# Shaping a minibinder against a FAS1 domain

A cysteine, set in a helix between a methionine and an arginine, marks this site on a FAS1 domain-containing protein from Flavobacteriaceae. Neighboring strands and loops complete a surface of mixed nonpolar and charged side chains.

Target sequence: MDSNKSIVKNTENSENHKTLLAVMRASDLEEVLGYDGPFTLFAPTDKAFDKLSDATMDELLDPRNKKKLYALMTYHIVAGNFSASKILKAMCRGNGKAVFTTVNGNELTATMNGVDIIITDSFGNTAKIISADANQCNGVIHEIDSVIRPSRL

Starting minibinder, 88 residues: SLFLRMLRRVESMPDRDFDFVASVAFKASRRFGRLPSEEGRVTEEMRREAAEYAREIENFIEDPRERELIVRLFREHMEEFFEAAERQ

A model of the two together, with the target as the first chain:
């Protein structure tokens, strides 16, 4: 990704985030990310979205579910520029755990499992950071291997 | 984890230096994370790559006392990491 380009612009140019771009546009997330940042986006890859059932994806992309989709996507965004090193520093200070409040108002917790940073939501759903520190002009992207979502789990 | 323990020993240094050291160490750990388990042994190329990461840290840190400590800790961390990988 090009550090001189925005989150939205770099997502448009990525071959691994086609679903994310579609979801961002369907939810009007581009408008939120168009304001002054910086933002930290935990960005599911296309493979991460592929783990969702077809029925779940159909429901999410249904135009009637725009508010639900917006809530899901803002669950992946933290206000501020949190590089991997800053997340790790927060873990050092938090006895192995860092807590972040999403734009949606919910909490994400970052911990280590071996060499991997694991993002856990308040319902216990987890995602692993698979590529970190994709710098943007308006923030940073960390690629994750699962969609972080509030679920019955 | 060995990685977080190493970072805690250096967490008091200036943010500029901590951020660089943490980024290099994180990148190195991910580069080598599951490599020995896949191959079963640590190669000379892997050790040479780890030494290159150590030189990146050495070239970045301006304070000589900080530099000596951090480079030594990083090399010790990489050796512990490689030894642990070879024992499995």
């Amino acid at each position: 990704m090009d550090s001189n380009k925005s989150i939205v612009k770099n997502t448009e140019n990525s071959e691994n985030h086609k679903t994310l771009l579609a979801v961002m546009r369907a939810s009007d997330l581009e408008e939120v990310l168009g304001y002054d940042g910086p933002f930290t986006l935990f960005a599911p890859t296309d493979k991460a979205f592929d783990k969702l059932s077809d029925a779940t994806m159909d429901e999410l992309l249904d135009p009637r579910n725009k508010k639900k989709l917006y809530a899901l996507m803002t669950y992946h965004i933290v206000a501020g520029n949190f590089s991997a090193s800053k997340i790790l520093k927060a873990m050092c200070r938090g006895n192995g755990k860092a807590v972040f409040t999403t734009v949606n108002g919910n909490e994400l917790t970052a911990t280590m499992n071996g060499v991997d940073i694991i993002i856990t939501d308040s319902f216990g759903n987890t995602a692993k950071i698979i590529s970190a520190d994709a710098n943007q002009c308006n923030g940073v992207i960390h690629e994750i291997d699962s969609v972080i979502r509030p679920s019955r789990l | 984890s060995l990685f977080l323990r190493m970072l805690r020993r250096v967490e008091s240094m200036p943010d500029r230096d901590f951020d660089f050291v943490a980024s290099v160490a994180f990148k190195a750990s991910r580069r080598f994370g599951r490599l020995p388990s896949e191959e079963g042994r640590v190669t000379e190329e892997m050790r040479r790559e780890a030494a290159e990461y150590a030189r990146e840290i050495e070239n970045f840190i301006e304070d000589p006392r900080e530099r000596e400590l951090i480079v030594r800790l990083f090399r010790e961390h990489m050796e512990e990491f490689f030894e642990a990988a070879e024992r499995q």

None of these binders has been made or assayed, so structures and binding effects alike are predictions. Each mutant is built on, and compared with, the best design so far, called the working design. Mutations are always in the binder, and all residues cited from 84 upward are the target's.

## 1. G33A

Gly33, in the binder's second helix, only grazes target Val115. Alanine here is predicted to be beneficial and is carried forward. Its methyl group rests against Val115, probably adding nonpolar contact while also steadying the helix.

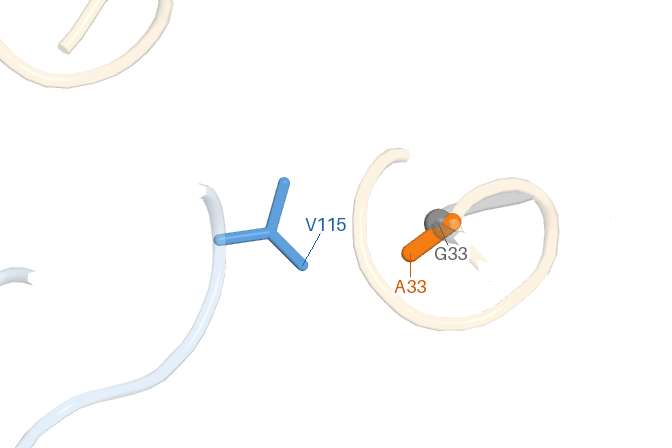
G33A beside target Val115, with the old residue gray, the new one orange and the target blue. These views use one predicted model apiece and draw its polar contacts as dashes; the text follows the consensus of the predictions, so the two can differ.

## 2. A22L

Ala22, also in helix 2, sits against target Ser85. The leucine mutant ranks far lower, and alanine stays. No reliable bound arrangement emerges, suggesting that leucine is too bulky where the two helices approach.

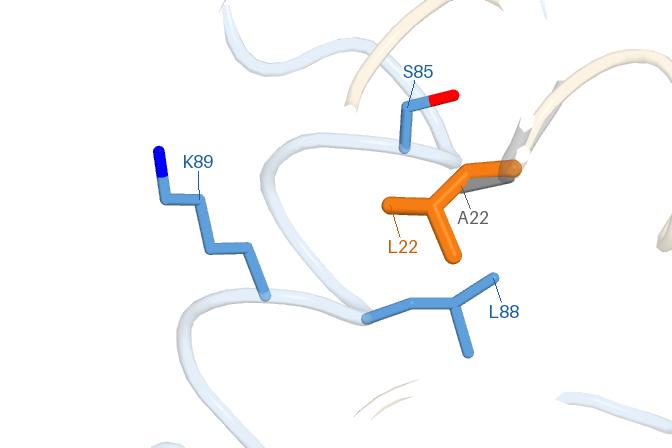
A22L with target Ser85, Leu88 and Lys89.

## 3. M13Q

Met13, in the loop after helix 1, makes marginal contact with target Lys89. Glutamine gives a poorer predicted binder and is dropped. Gln13 has no lasting target contact, while binder Asp19 leaves Ser85 and pairs with Lys89. The polar side chain may unsettle the loop, but the contacts offer no clear cause.

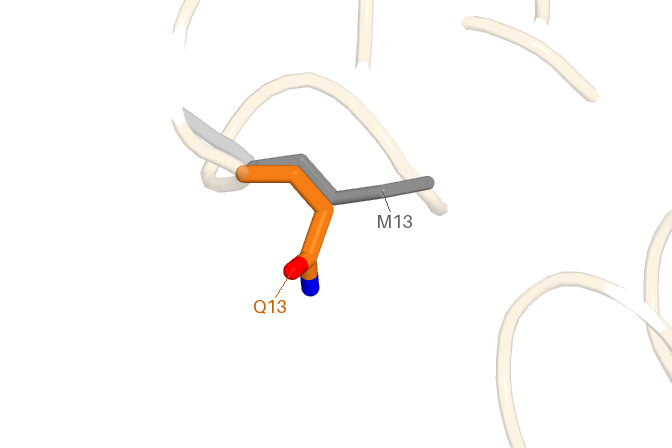
The binder's M13Q mutation in close-up.

## 4. M13L, F18M, A22Y, F26W

Met13 and Phe18 lie by target Lys89, Ala22 meets Ser85, and Phe26, in helix 2, covers Ala84, Leu88 and Ile117. Changing all four is predicted to be deleterious, and none is kept.

Leu13 makes a backbone hydrogen bond to Lys89, and Met18 touches Leu88 and Lys89. Tyr22 takes over Ala84 and Ile117 and hydrogen-bonds to the Val115 backbone, while Trp26 lies on Ile129, Ile130 and Ser131. Binder Phe3 trades Leu88 for Val115, and Arg30 loses Val115 and Ile129. The larger rings seem to shift the binder, although no single mutation can be blamed.

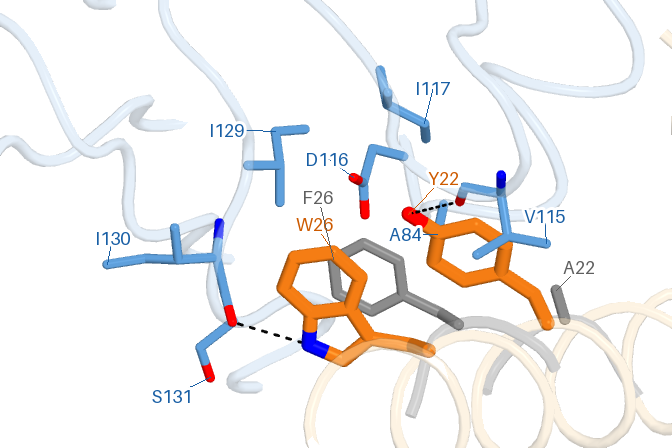
F26W and A22Y, with the old binder overlaid on the new pose, near target Ala84, Val115, Ile117 and Ile130.

## 5. F3D, L7A, F18R, R30L

In helix 1, Phe3 touches target Leu88 and Met112, and Leu7 touches Leu88. In helix 2, Phe18 leans on Lys89, while Arg30 contacts Val115 and Ile130, pairs with Asp116 and hydrogen-bonds to the Ile129 and Ile130 backbone.

This mutant is a far poorer predicted binder and is discarded. It cannot be placed on the target with confidence. Lost nonpolar cover, lost polar bonds and a positive charge near Lys89 could all contribute.

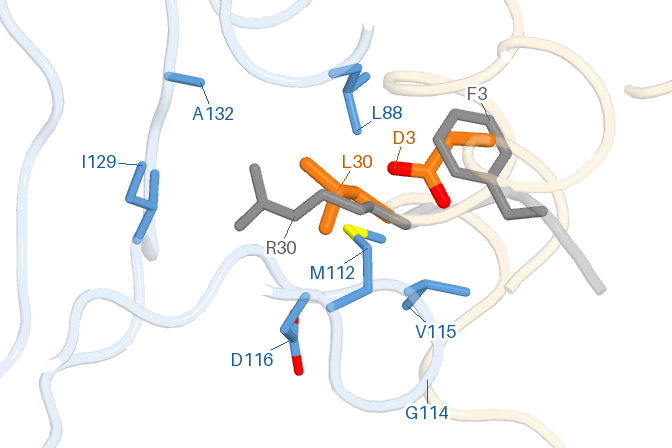
R30L and F3D with target Leu88, Met112, Asp116 and Ile129.

## 6. F26H

Phe26 occupies the nonpolar patch of target Ala84, Leu88 and Ile117. Histidine ranks lower and is not adopted. It keeps Leu88 and Ile117 and hydrogen-bonds to the Val115 backbone, but loses Ala84. That bond probably does not repay the cost of burying a smaller, more polar ring.

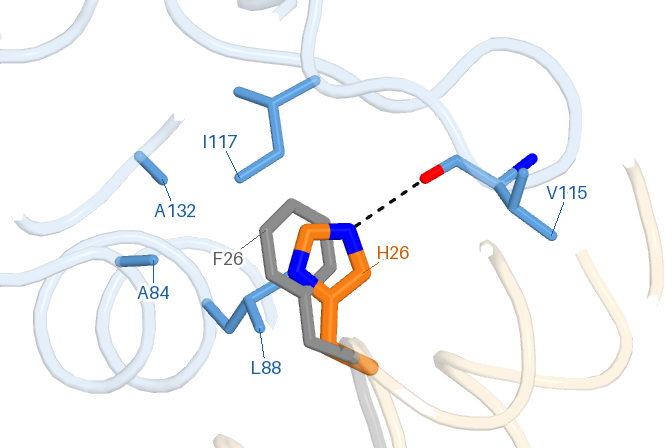
F26H among target Ala84, Leu88, Val115 and Ile117.

## 7. R30K

Arg30 links target Val115 and Asp116 with the backbone of Ile129 and Ile130. Lysine is predicted to be deleterious, so arginine remains. Only the Asp116 salt bridge survives. Charge alone appears insufficient, as arginine's flat guanidinium group can reach several acceptors at once.

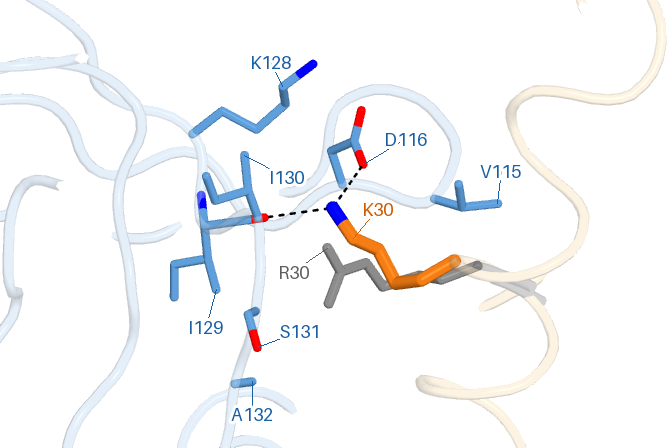
R30K near target Val115, Asp116, Ile129 and Ile130.

## 8. L4E

Leu4, in helix 1, lies against target Met91 and Met112. Glutamate is predicted to be neutral, and the working design keeps leucine. Glu4 only brushes Met112, binder Arg8 leaves Cys92 and Arg30 leaves Val115, while Phe18 gains Leu88. Position 4 may be exposed enough for a charge to stay solvated.

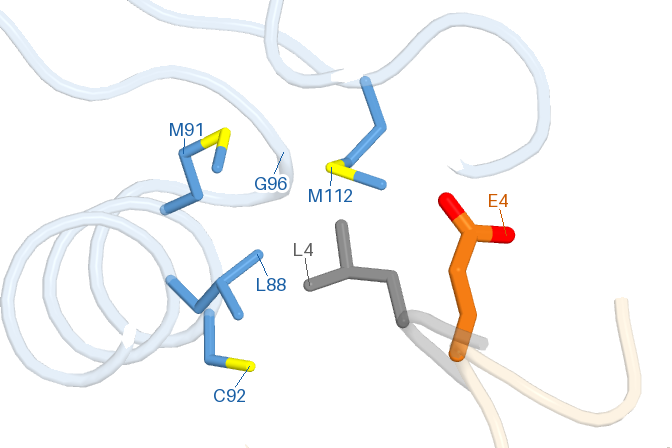
L4E beside target Met91, Cys92 and Met112.

## 9. F26Y

This mutation adds a hydroxyl to the ring covering target Ala84, Leu88 and Ile117. The mutant ranks higher and becomes the working design. Tyr26 holds all three contacts and also reaches Ala132, so it probably fills the patch more fully without giving up aromatic surface.

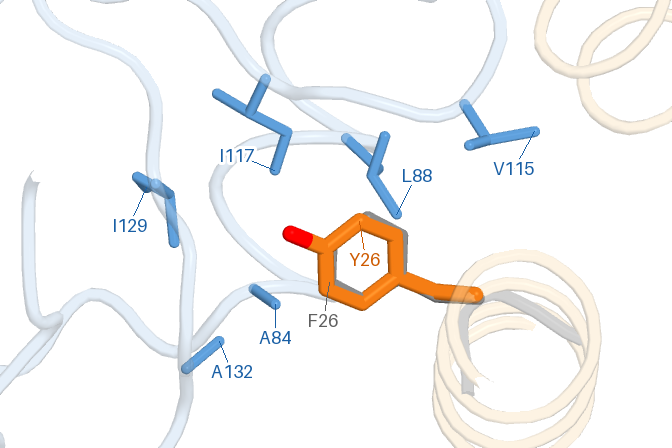
F26Y with target Ala84, Leu88, Ile117 and Ala132.

## 10. F3L

Phe3 spans target Leu88 and Met112. Leucine makes a better predicted binder and is retained. Leu3 stays on Leu88, and binder Ser1 now meets Met112. A smaller nonpolar side chain may let the start of the chain settle more comfortably.

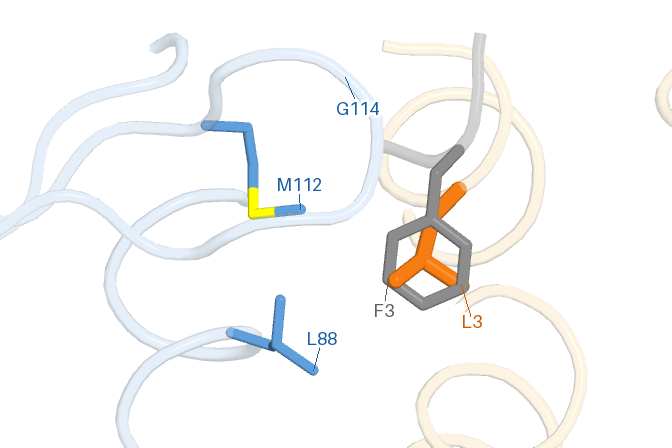
F3L near target Leu88, Met112 and Gly114.

## 11. A22M

Ala22, facing target Ser85, is exchanged for a long, flexible side chain. Methionine is predicted to be strongly deleterious and is rejected. As with leucine, no dependable complex is modelled, which suggests that flexibility cannot make up for a lack of room.

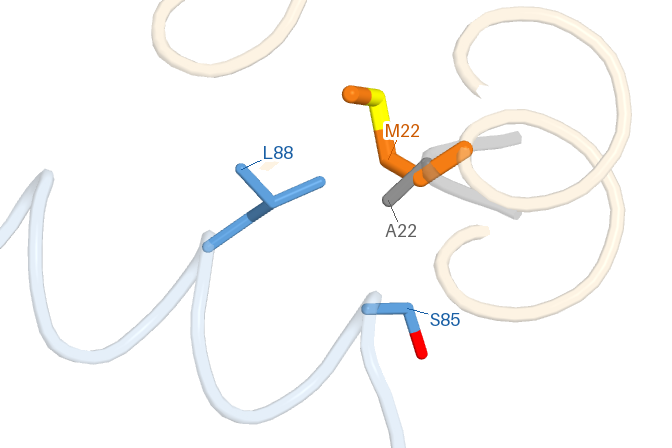
A22M beside target Ser85 and Leu88.

## 12. L3I, E11L, R34F, P36I

Leu3 rests on target Leu88, and the loop residue Glu11 skims Lys89, Cys92 and Arg93. Arg34 and Pro36, in helix 2, have no stable target contact in the working design. The combination ranks higher, and all four mutations are carried forward.

Leu11 settles on Cys92 and Arg93, and binder Asp19 gains a salt bridge to Lys89. Ile3 lightly touches Leu88, Met112 and Val115, while Phe34 and Ile36 find no steady partner. Nonpolar cover of the cysteine is one possible reason, but the effects cannot be separated.

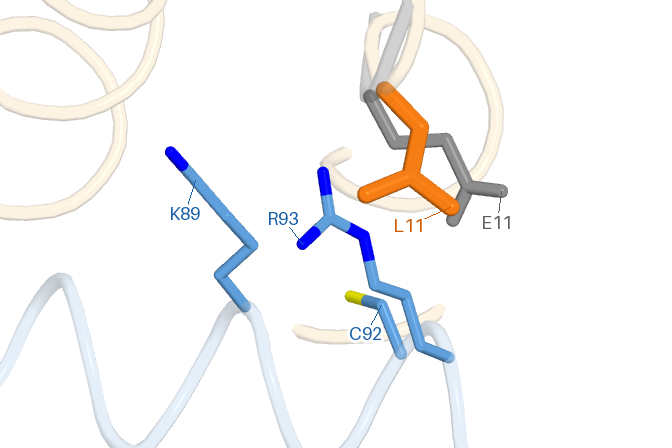
E11L with target Lys89, Cys92 and Arg93.

## 13. Y26V

Tyr26 lies across target Ala84, Leu88 and Ile117. Valine yields a poorer predicted binder, so tyrosine stays. Val26 scarcely reaches Leu88. Binder Ile3 gains firmer contact with Val115, but Leu11 loses Arg93 and Asp19 loses its salt bridges to Lys86 and Lys89. Valine is presumably too short for the patch, and its branching suits a helix poorly.

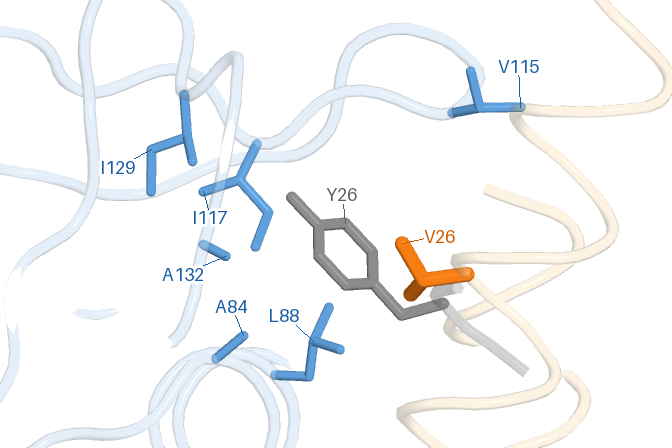
Y26V among target Ala84, Leu88 and Ile117.

## 14. L4F

Leu4 contacts target Met91 and Met112. Phenylalanine ranks about level and is not taken up. The ring keeps both methionines and adds Leu88 and Cys92, while binder Leu7 reaches Cys92 and Ser1 hydrogen-bonds to the Gly114 backbone. Why these extra contacts bring no predicted gain is unclear, though the position also tolerates glutamate.

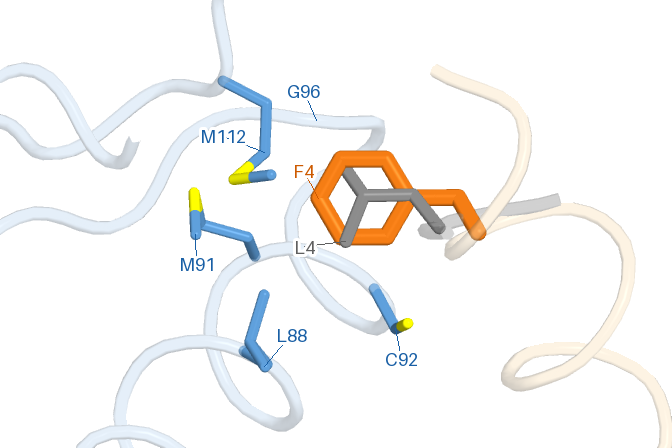
L4F near target Leu88, Met91, Cys92 and Met112.

## 15. L11E, S29D, L69E, I70M

Leu11 covers target Cys92 and Arg93, and Ser29, in helix 2, touches Val115. Leu69 and Ile70, in helix 4, make no steady target contact. The set is predicted to be neutral, leaving the working design unchanged.

Glu11 only grazes Cys92 and Arg93, Asp29 keeps Val115, the helix 4 positions stay unengaged, and binder Asp19 loses Lys89. Unless the other mutations compensate, leucine at 11 matters less than its contacts suggest.

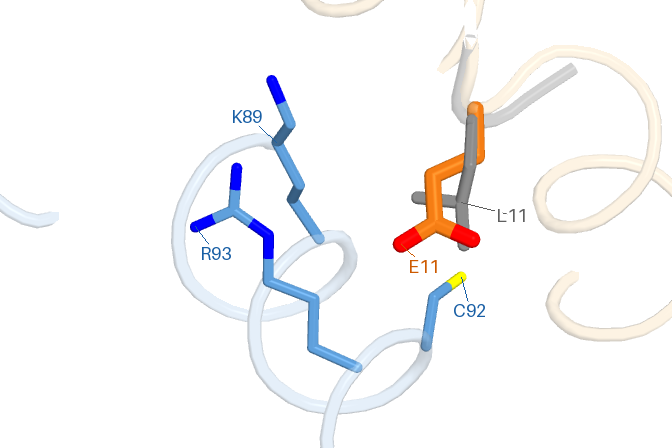
L11E beside target Lys89, Cys92 and Arg93.

## 16. D19N

Asp19, in helix 2, touches target Ser85 and forms salt bridges with Lys86 and Lys89. Asparagine ranks about the same, and aspartate is kept. Asn19 holds Ser85 but neither salt bridge, so these ion pairs probably add little, perhaps because water competes for them.

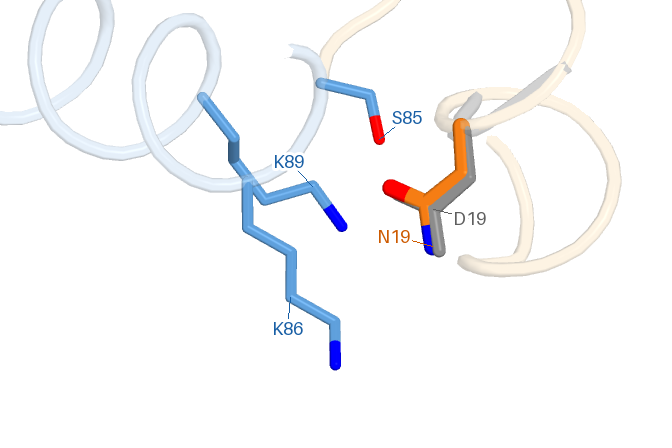
D19N with target Ser85, Lys86 and Lys89.

## What this target wants from a binder

The best design overall is mutant 12, which differs from the start by F3I, E11L, F26Y, G33A, R34F and P36I. It ranks far higher than the start, and its interface is modelled with confidence.

Final sequence: SLILRMLRRVLSMPDRDFDFVASVAYKASRRFAFLISEEGRVTEEMRREAAEYAREIENFIEDPRERELIVRLFREHMEEFFEAAERQ

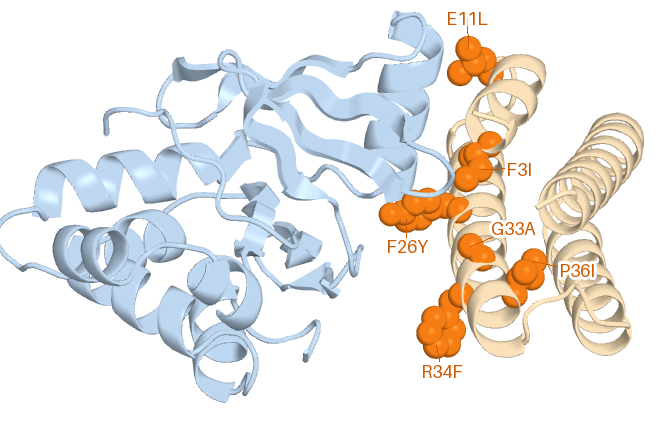
The final complex, with the target pale blue, the binder pale orange and side chains that differ from the start as orange spheres.

The predictions favor an interface carried by binder helix 2. Position 26 does best with a tyrosine ring, followed by phenylalanine, over target Ala84, Leu88 and Ile117. Position 30 favors arginine, which engages both Asp116 and the Ile130 backbone. Alanine suits position 22, against Ser85, and position 33, against Val115.

In helix 1, the predictions favor an aliphatic residue at position 3, near Leu88. Position 4 is tolerant. Elsewhere, the charge at 19 appears dispensable, and the separate value of Leu11, Phe34 and Ile36 is unresolved.

The models argue against bulk at 22, histidine or valine at 26, lysine at 30 and glutamine at 13, and against stripping several nonpolar contacts together with Arg30.